The starting design was a 63-residue minibinder that laid two helices against the sporulation protein YyaC from Laceyella.

Target sequence: MEKEKWQIPFDHPDAVSLLTQRLDELLAPHSHRPLLCLCIGTDRSSGDTLGPLVGTLLTEAPSPKIQICGTLAQPVHAFSLNQTVAEIKQLANAPLIIAIDASLGKQKEVGMVEVGEGALIPGKGVGKKLPPVGDIYIKGIVNATGAMPSHILQTTRFHVTYEMATKISRALLTVAAAHSTPPG

Starting binder sequence: SEHERILEYYARKMRELMRKIERVEDELEAAGNKSKKLKRELRKLRYEFMKYHSLYQKEKRKQ

A model of the two together, with the target as the first chain:
């Protein structure tokens, strides 16, 4: 079975509509579950702010119709994630968890937003070994892995992270508005 | 109109802040990504940018 990644450049002219379509496809089997975005990251670097930025943008929208964990004001750290997931599982309706985190990838993948079914490993590619989380993942590939030692290659530009977050949040709001199960 | 002027003011502040962020990012890279002072400045600038983003969105929803 070949492994197939679904990725799109953050600056694709149809990024929001293509992300929305991909998410619709992944969410279709789960129409009976409320949605929750688990936005993983911190405000310590522009790259690691991707999750918190998405969460912040989602909370600023009127009636987002999706539960949100992780914002710039109240970030969800990868190390405290188990407690956050345990709290989510105590909700009356077991939500579908869309996990959102920054990731590292190959140099040619920098700037891609990757969306797929299954859990993500938080902070993978930055040397952290944390348990997998979520049912659907969204990764923003903010920098390269395996690059030669160079601080320039490890520096993520904020405009890239911000544009990624804008596109992801708009797509999530669109799919949440069409989703048949209200947030619990 | 006043509504349009307020939106343009917030948009202008966001553009100015993004340019400043990029300049400080250049300085940080030139310093080998080790300057705690520049990292703190970037964190503050990112929060200020998001403040104006929120103000812009709030004003846009008025009408």
């Amino acid at each position: 079975m070949e492994k197939e990644k679904w990725q799109i450049p953050f600056d694709h002219p149809d990024a929001v509509s293509l992300l929305t379509q991909r998410l619709d496809e992944l969410l279709a089997p789960h129409s009976h579950r409320p949605l929750l975005c688990l936005c993983i990251g911190t405000d310590r670097s522009s790259g690691d702010t991707l999750g918190p930025l998405v969460g912040t943008l989602l909370t600023e929208a009127p009636s987002p119709k999706i539960q949100i964990c992780g914002t710039l004001a109240q970030p969800v750290h990868a190390f405290s994630l188990n407690q956050t997931v345990a709290e989510i599982k105590q909700l009356a309706n077991a939500p579908l968890i869309i996990a959102i985190d920054a990731s590292l990838g190959k140099q040619k993948e920098v700037g891609m937003v990757e969306v797929g079914e299954g859990a993500l490993i938080p902070g993978k590619g930055v040397g952290k070994k944390l348990p997998p989380v979520g049912d659907i993942y969204i990764k923003g590939i903010v920098n390269a892995t395996g690059a030669m030692p160079s601080h320039i290659l490890q520096t993520t530009r904020f405009h890239v992270t911000y544009e990624m977050a804008t596109k992801i949040s708009r797509a999530l709001l669109t799919v949440a508005a069409a989703h048949s199960t209200p947030p619990g | 109109s006043e509504h349009e002027r307020i939106l343009e003011y917030y948009a202008r502040k966001m553009r100015e802040l993004m340019r400043k962020i990029e300049r400080v990012e250049d300085e940080l890279e030139a310093a080998g990504n080790k300057s705690k002072k520049l990292k703190r400045e970037l964190r503050k600038l990112r929060y200020e940018f998001m403040k104006y983003h929120s103000l812009y969105q709030k004003e846009k929803r008025k009408q």

On the binder's first helix, M18 and I21 rested against the target's F158, while E25, D26 and E29 formed salt bridges with its R157. On the second helix, binder R43, R46 and Y47 gathered around the target's D43 loop, and F49, M50 and H53 covered a largely hydrophobic surface including target L53, L57, L72 and Y162. Farther along, binder H53, S54 and R61 hydrogen-bonded to target E60.

All structures and binding effects described here came from computed models of the complex, and none was measured. Each candidate was made from, and compared with, the best design so far, called the reference. Mutations always name binder residues.

The first candidate was E29D+G32L+R46P. E29 had paired with target R157, and G32 had grazed target H151. R46 had hydrogen-bonded to the backbone of target D43 and lain along target S45, S46 and F158. Predicted affinity decreased sharply, and the model could not place the binder reliably. Proline removes the long side chain and disrupts helical hydrogen bonding, making it a plausible culprit, though it was not tested alone.

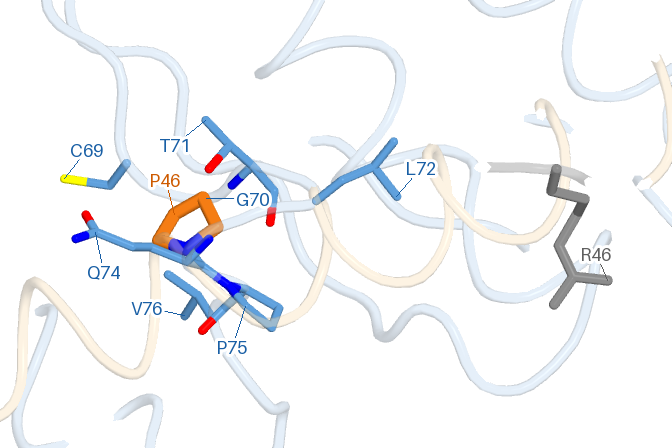
R46P, overlaid on the earlier design's pose near target T71, L72 and V76, with the old side chain gray, the new one orange and target residues blue. These views use one predicted model apiece and draw its polar contacts as dashes; the description keeps to bonds found in a majority of the models.

In E22L+K34F+Y47E, the main contact at stake was Y47, which had leaned on target D43 and L72 and hydrogen-bonded to both. E22 had only brushed target R157 and H159, and K34 had no lasting partner. This candidate was predicted to bind far worse. L22 and F34 remained peripheral, but E47 put a negative charge beside target D43. Repulsion, together with the loss of the ring, probably contributed.

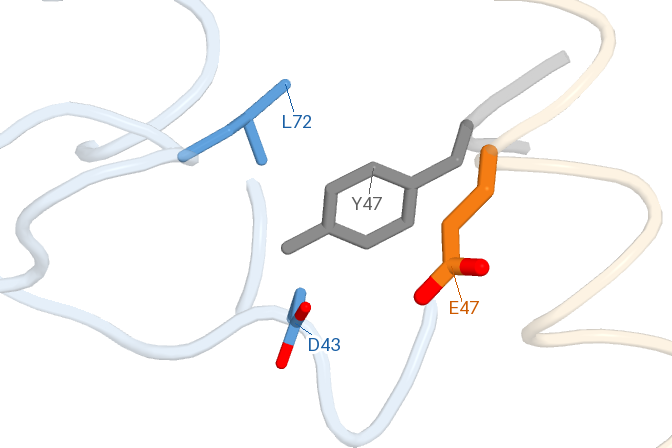
Y47E with target D43 and L72.

M18T+R46S shortened M18, which had rested on target F158 and H159, along with the arginine that reached the target's D43 loop. The modelled interaction got much weaker. T18 made no consistent contact, and the new serine touched only target F158. Hydrogen bonds from binder Y47 and S54 disappeared too. Both replacements seemed too short to fill the space their predecessors had occupied.

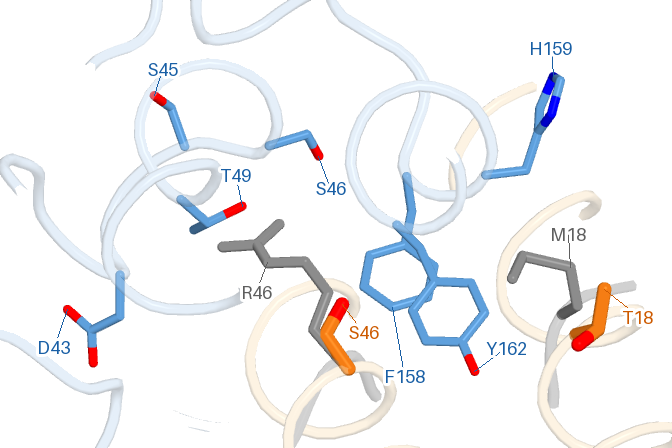
M18T and R46S among target D43, S45, S46, F158 and H159.

Next, M18L+E22S+Y47M altered the methionine against target F158 and H159, the lightly engaged E22, and the tyrosine spanning target D43 and L72. It came out far behind in the prediction. L18 kept F158 but lost H159, M47 kept L72 but lost D43, and S22 stayed marginal. Binder S54 also lost its bond to target E60. Hydrophobic character alone apparently did not replace the shape and polar contacts of the originals.

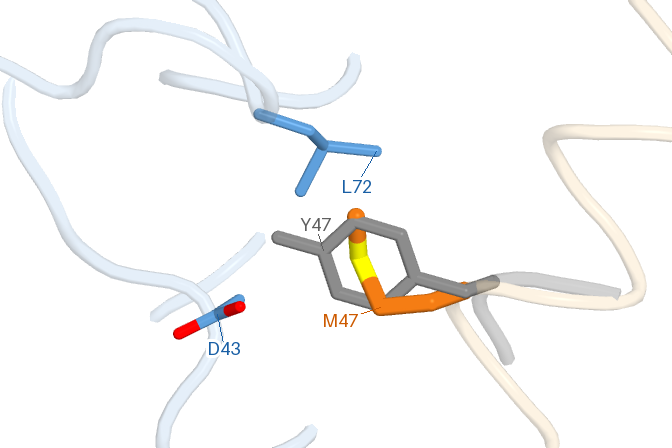
Y47M beside target D43 and L72.

E29Y+R46W+F49Y placed aromatics at the salt bridge to target R157, at the contact with the target's D43 loop, and where F49 met target F158 and Y162. The combination was predicted to diminish binding. Y49 kept the same partners, W46 lay against target S45, S46, T49 and F158, and Y29 moved to target T155. However, position 29 lost its salt bridge, position 46 lost its hydrogen bond, and binder R43 and Y47 loosened their hold on target D43. The added bulk seemingly did not repay those losses.

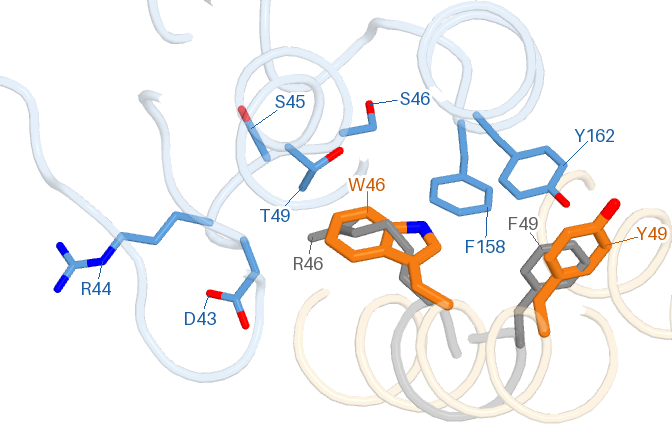
R46W and F49Y with target D43, S46, T49, F158 and Y162.

R46N+Y47K replaced two neighbors that had both hydrogen-bonded to target D43, and predicted affinity fell steeply. The new contacts looked reasonable: N46 hydrogen-bonded to target S46 and touched F158, while K47 formed a salt bridge with target D43. Yet the bond to the D43 backbone and the contact with target L72 were gone. An exposed salt bridge competes with water and may be worth less than a closely fitted ring.

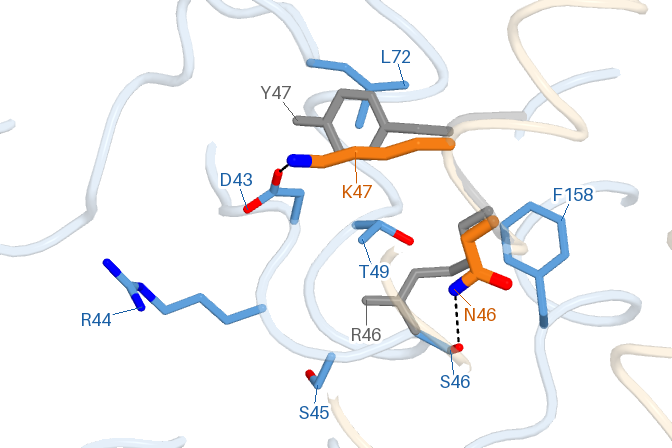
R46N and Y47K near target D43, S46, L72 and F158.

H53L+Q57A lay farther along the second helix. H53 had touched target L57 and Y162 and hydrogen-bonded to target E60 and Y162, whereas Q57 had no stable contact. The pair was predicted to bind better and became the reference. The new leucine sat against target Y162, and A57 lay just within reach of target T56, T59 and E60.

Contacts shifted elsewhere as well. Binder M18 gained target Y162, and M50 gained target D43. Binder R43 lost its salt bridge, and Y47 traded its earlier hydrogen bonds for one to the target's D43 backbone. Compact, nonpolar, helix-friendly residues may have let the binder settle more comfortably, though neither mutation could be credited separately.

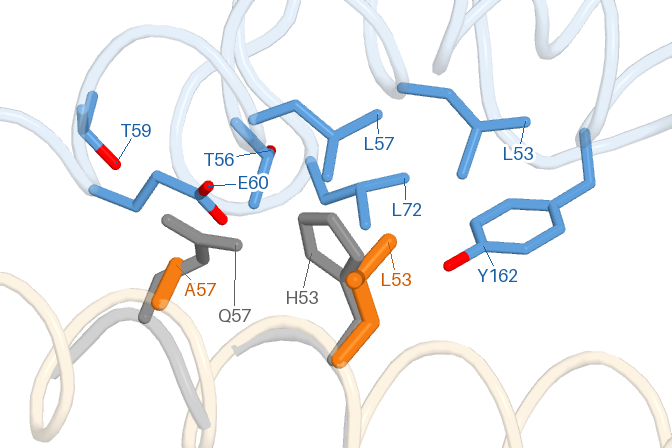
H53L and Q57A facing target T56, L57, E60 and Y162, with the old binder overlaid on the new pose.

On this reference, Y47H+Q63F changed the tyrosine at target D43 and the terminal glutamine that touched target P62. The modelled interaction became far weaker, with no dependable binding arrangement. Histidine is aromatic but shorter and more polar than tyrosine, so it may have fitted poorly, although F63 could also have contributed.

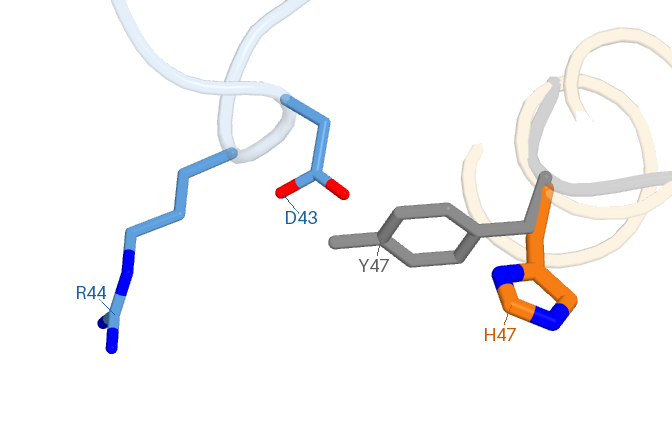
Y47H overlaid on the earlier design's pose, beside target D43 and R44.

E29Y+R46L+M50E changed the partner of target R157, the arginine at the target's D43 loop, and M50, which now lay against target D43, L72 and F158. Predicted binding dropped greatly, and the binder's position became uncertain. A glutamate between hydrophobic residues and an aspartate would likely be costly, and leucine could not reproduce the arginine's hydrogen bond.

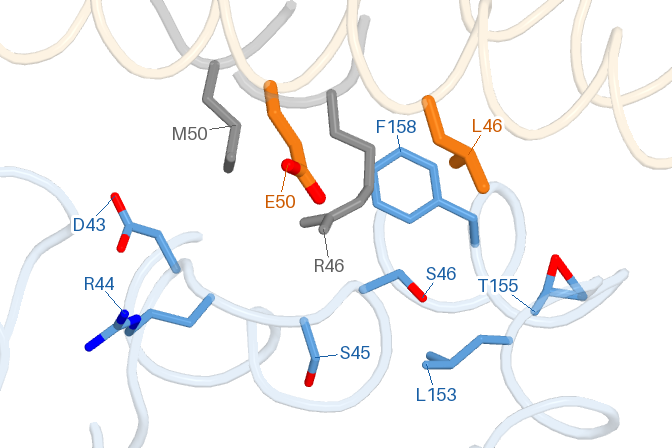
R46L and M50E with target D43, S45, S46 and F158.

R61W+Q63A concerned the binder's tail, where R61 had hydrogen-bonded to the side chain and backbone of target T59, and Q63 had touched target P62. This candidate came out behind in the prediction. W61 leaned on target P62, and A63 had no regular partner. The ring contact probably did not make up for the hydrogen bonds surrendered.

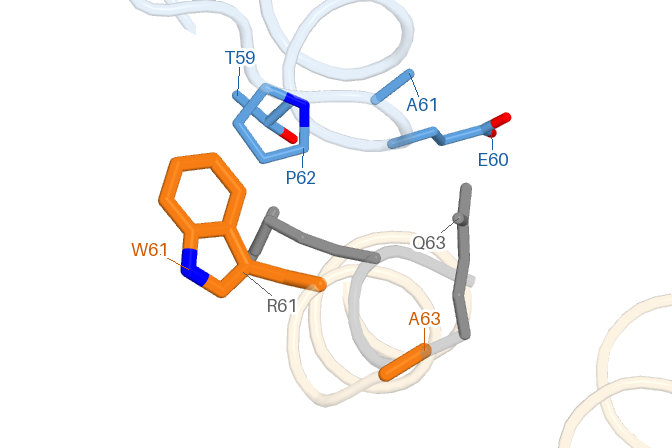
R61W and Q63A near target T59, E60 and P62.

In E25D+F49H, both mutations bordered target F158. E25 had hydrogen-bonded to its backbone while lying along target R157, and F49 had contacted its ring and target Y162. The candidate was predicted to bind much worse, and no trustworthy placement emerged. Aspartate may have been too short to reach the backbone, and histidine too polar for the aromatic patch.

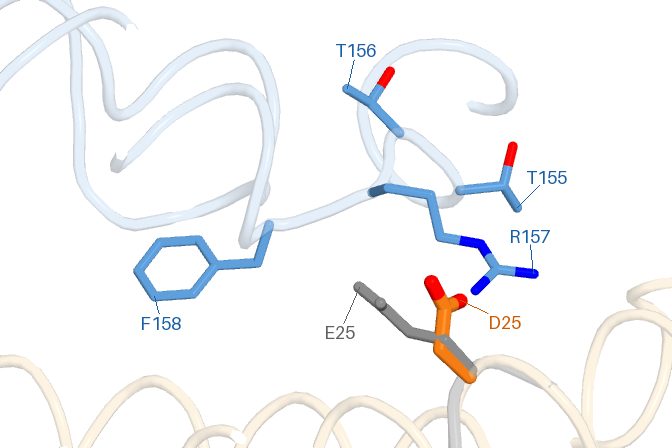
E25D overlaid on the earlier design's pose, near target R157 and F158.

D26Q+Y47E+M50N altered a salt bridge to target R157, the tyrosine at target D43, and the methionine among target D43, L72 and F158. The mutations were predicted to diminish binding severely, leaving the complex poorly defined. A glutamate again stood where it could repel target D43, and asparagine offered little nonpolar surface, so there were several possible causes.

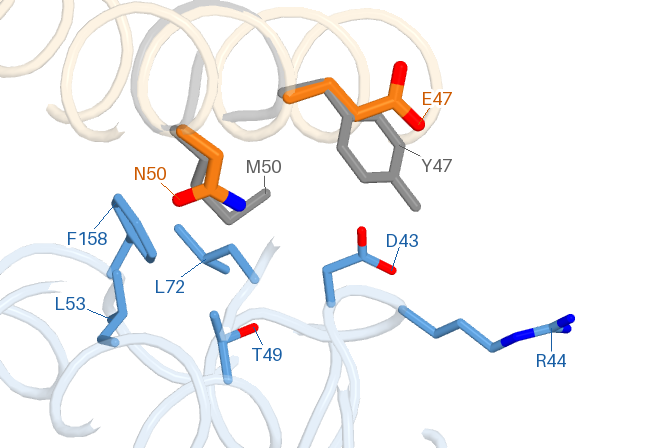
Y47E and M50N overlaid on the earlier design's pose, with target D43, L53, L72 and F158.

E29D+S54D shortened an acid paired with target R157 and replaced a serine that now only skimmed target T56 and L72. Predicted affinity was essentially unchanged, and the reference stayed. D29 preserved the salt bridge, D54 remained marginal, and binder R61 picked up target P62. Either acid seemed adequate at position 29, suggesting that E29D was not the main problem in the first candidate.

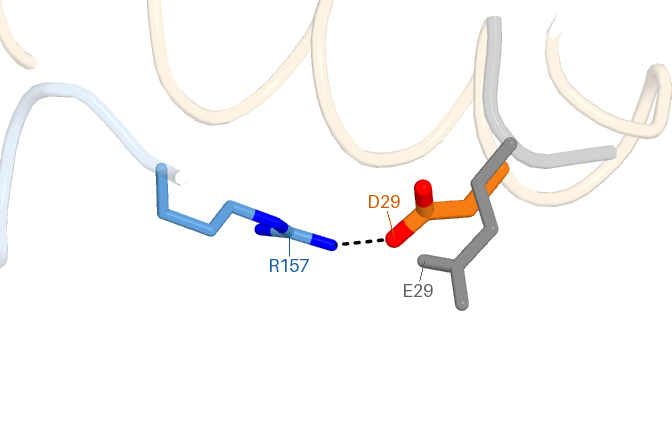
E29D beside target R157.

D26E+K39R lengthened another salt-bridge partner of target R157 and changed a lysine that had scarcely reached target H151. It came out about level in the prediction and was not carried forward. E26 only grazed R157, R39 found no consistent partner, and binder R61 again touched target P62. The salt bridge from position 26 therefore appeared dispensable.

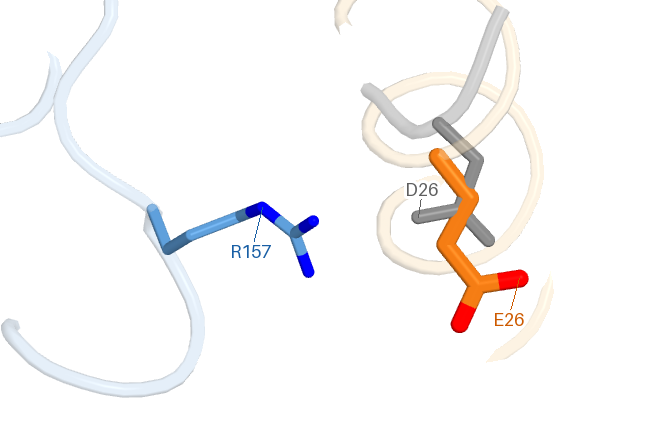
D26E beside target R157.

E22Q+N33Y+Y56R changed residues around the rim. In the reference, E22 touched target H159, N33 touched target T155, and Y56 made only glancing contact with target E60. Predicted affinity increased, and this candidate became the reference. Q22 and Y33 kept the same partners, while R56 formed a salt bridge with target E60. Binder K60 gained one to the same glutamate, although R61 lost its bond to the target's T59 backbone. Better charge pairing around target E60 was a likely explanation, but the mutations were not separated.

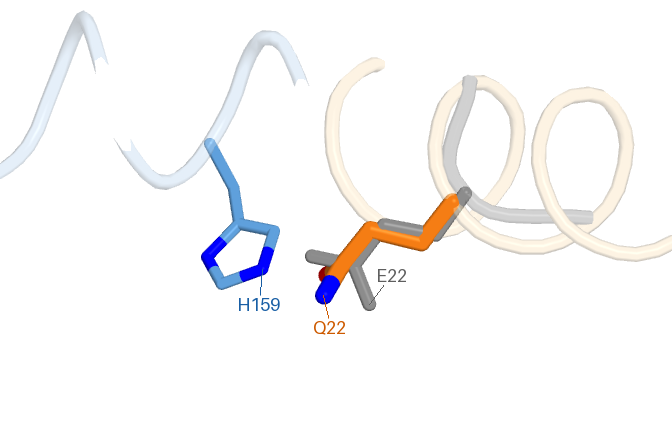
E22Q beside target H159.

The best design overall thus combined H53L+Q57A with E22Q+N33Y+Y56R. It was predicted to bind better than the starting design, and its interface was modelled with confidence.

Final binder sequence: SEHERILEYYARKMRELMRKIQRVEDELEAAGYKSKKLKRELRKLRYEFMKYLSLRAKEKRKQ

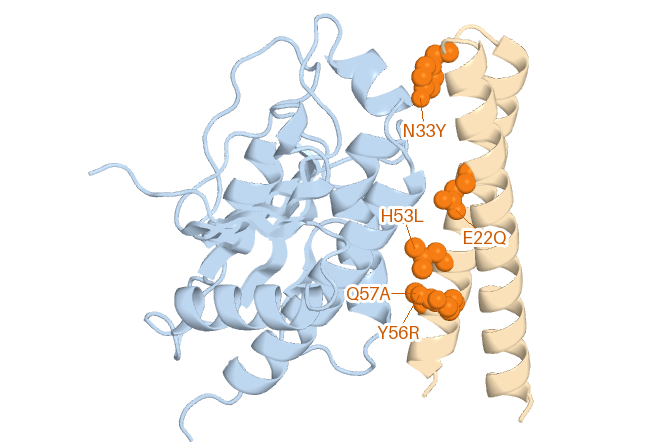
The final complex, with the target pale blue, the binder pale orange and side chains that differ from the start shown as orange spheres.

Against this target, the predictions favored nonpolar side chains around target F158, Y162 and L72, supplied by binder M18, I21, F49 and M50. They favored acids facing target R157, with glutamate at binder position 25 reaching the target's F158 backbone and some latitude at 26 and 29. At the target's D43 loop, they favored the long, hydrogen-bonding R46. Every candidate replacing R46 or Y47 fell behind, although each carried other mutations and Y47 was not among the final design's main contacts.

Farther along the binder, the predictions favored leucine at 53 together with alanine at 57, positive charges at 56 and 60 facing target E60, and arginine at 61 bonding to target T59. They argued against acids near target D43, short or polar replacements on the hydrophobic patch, proline within the contacting helix, and trading hydrogen bonds for bulk.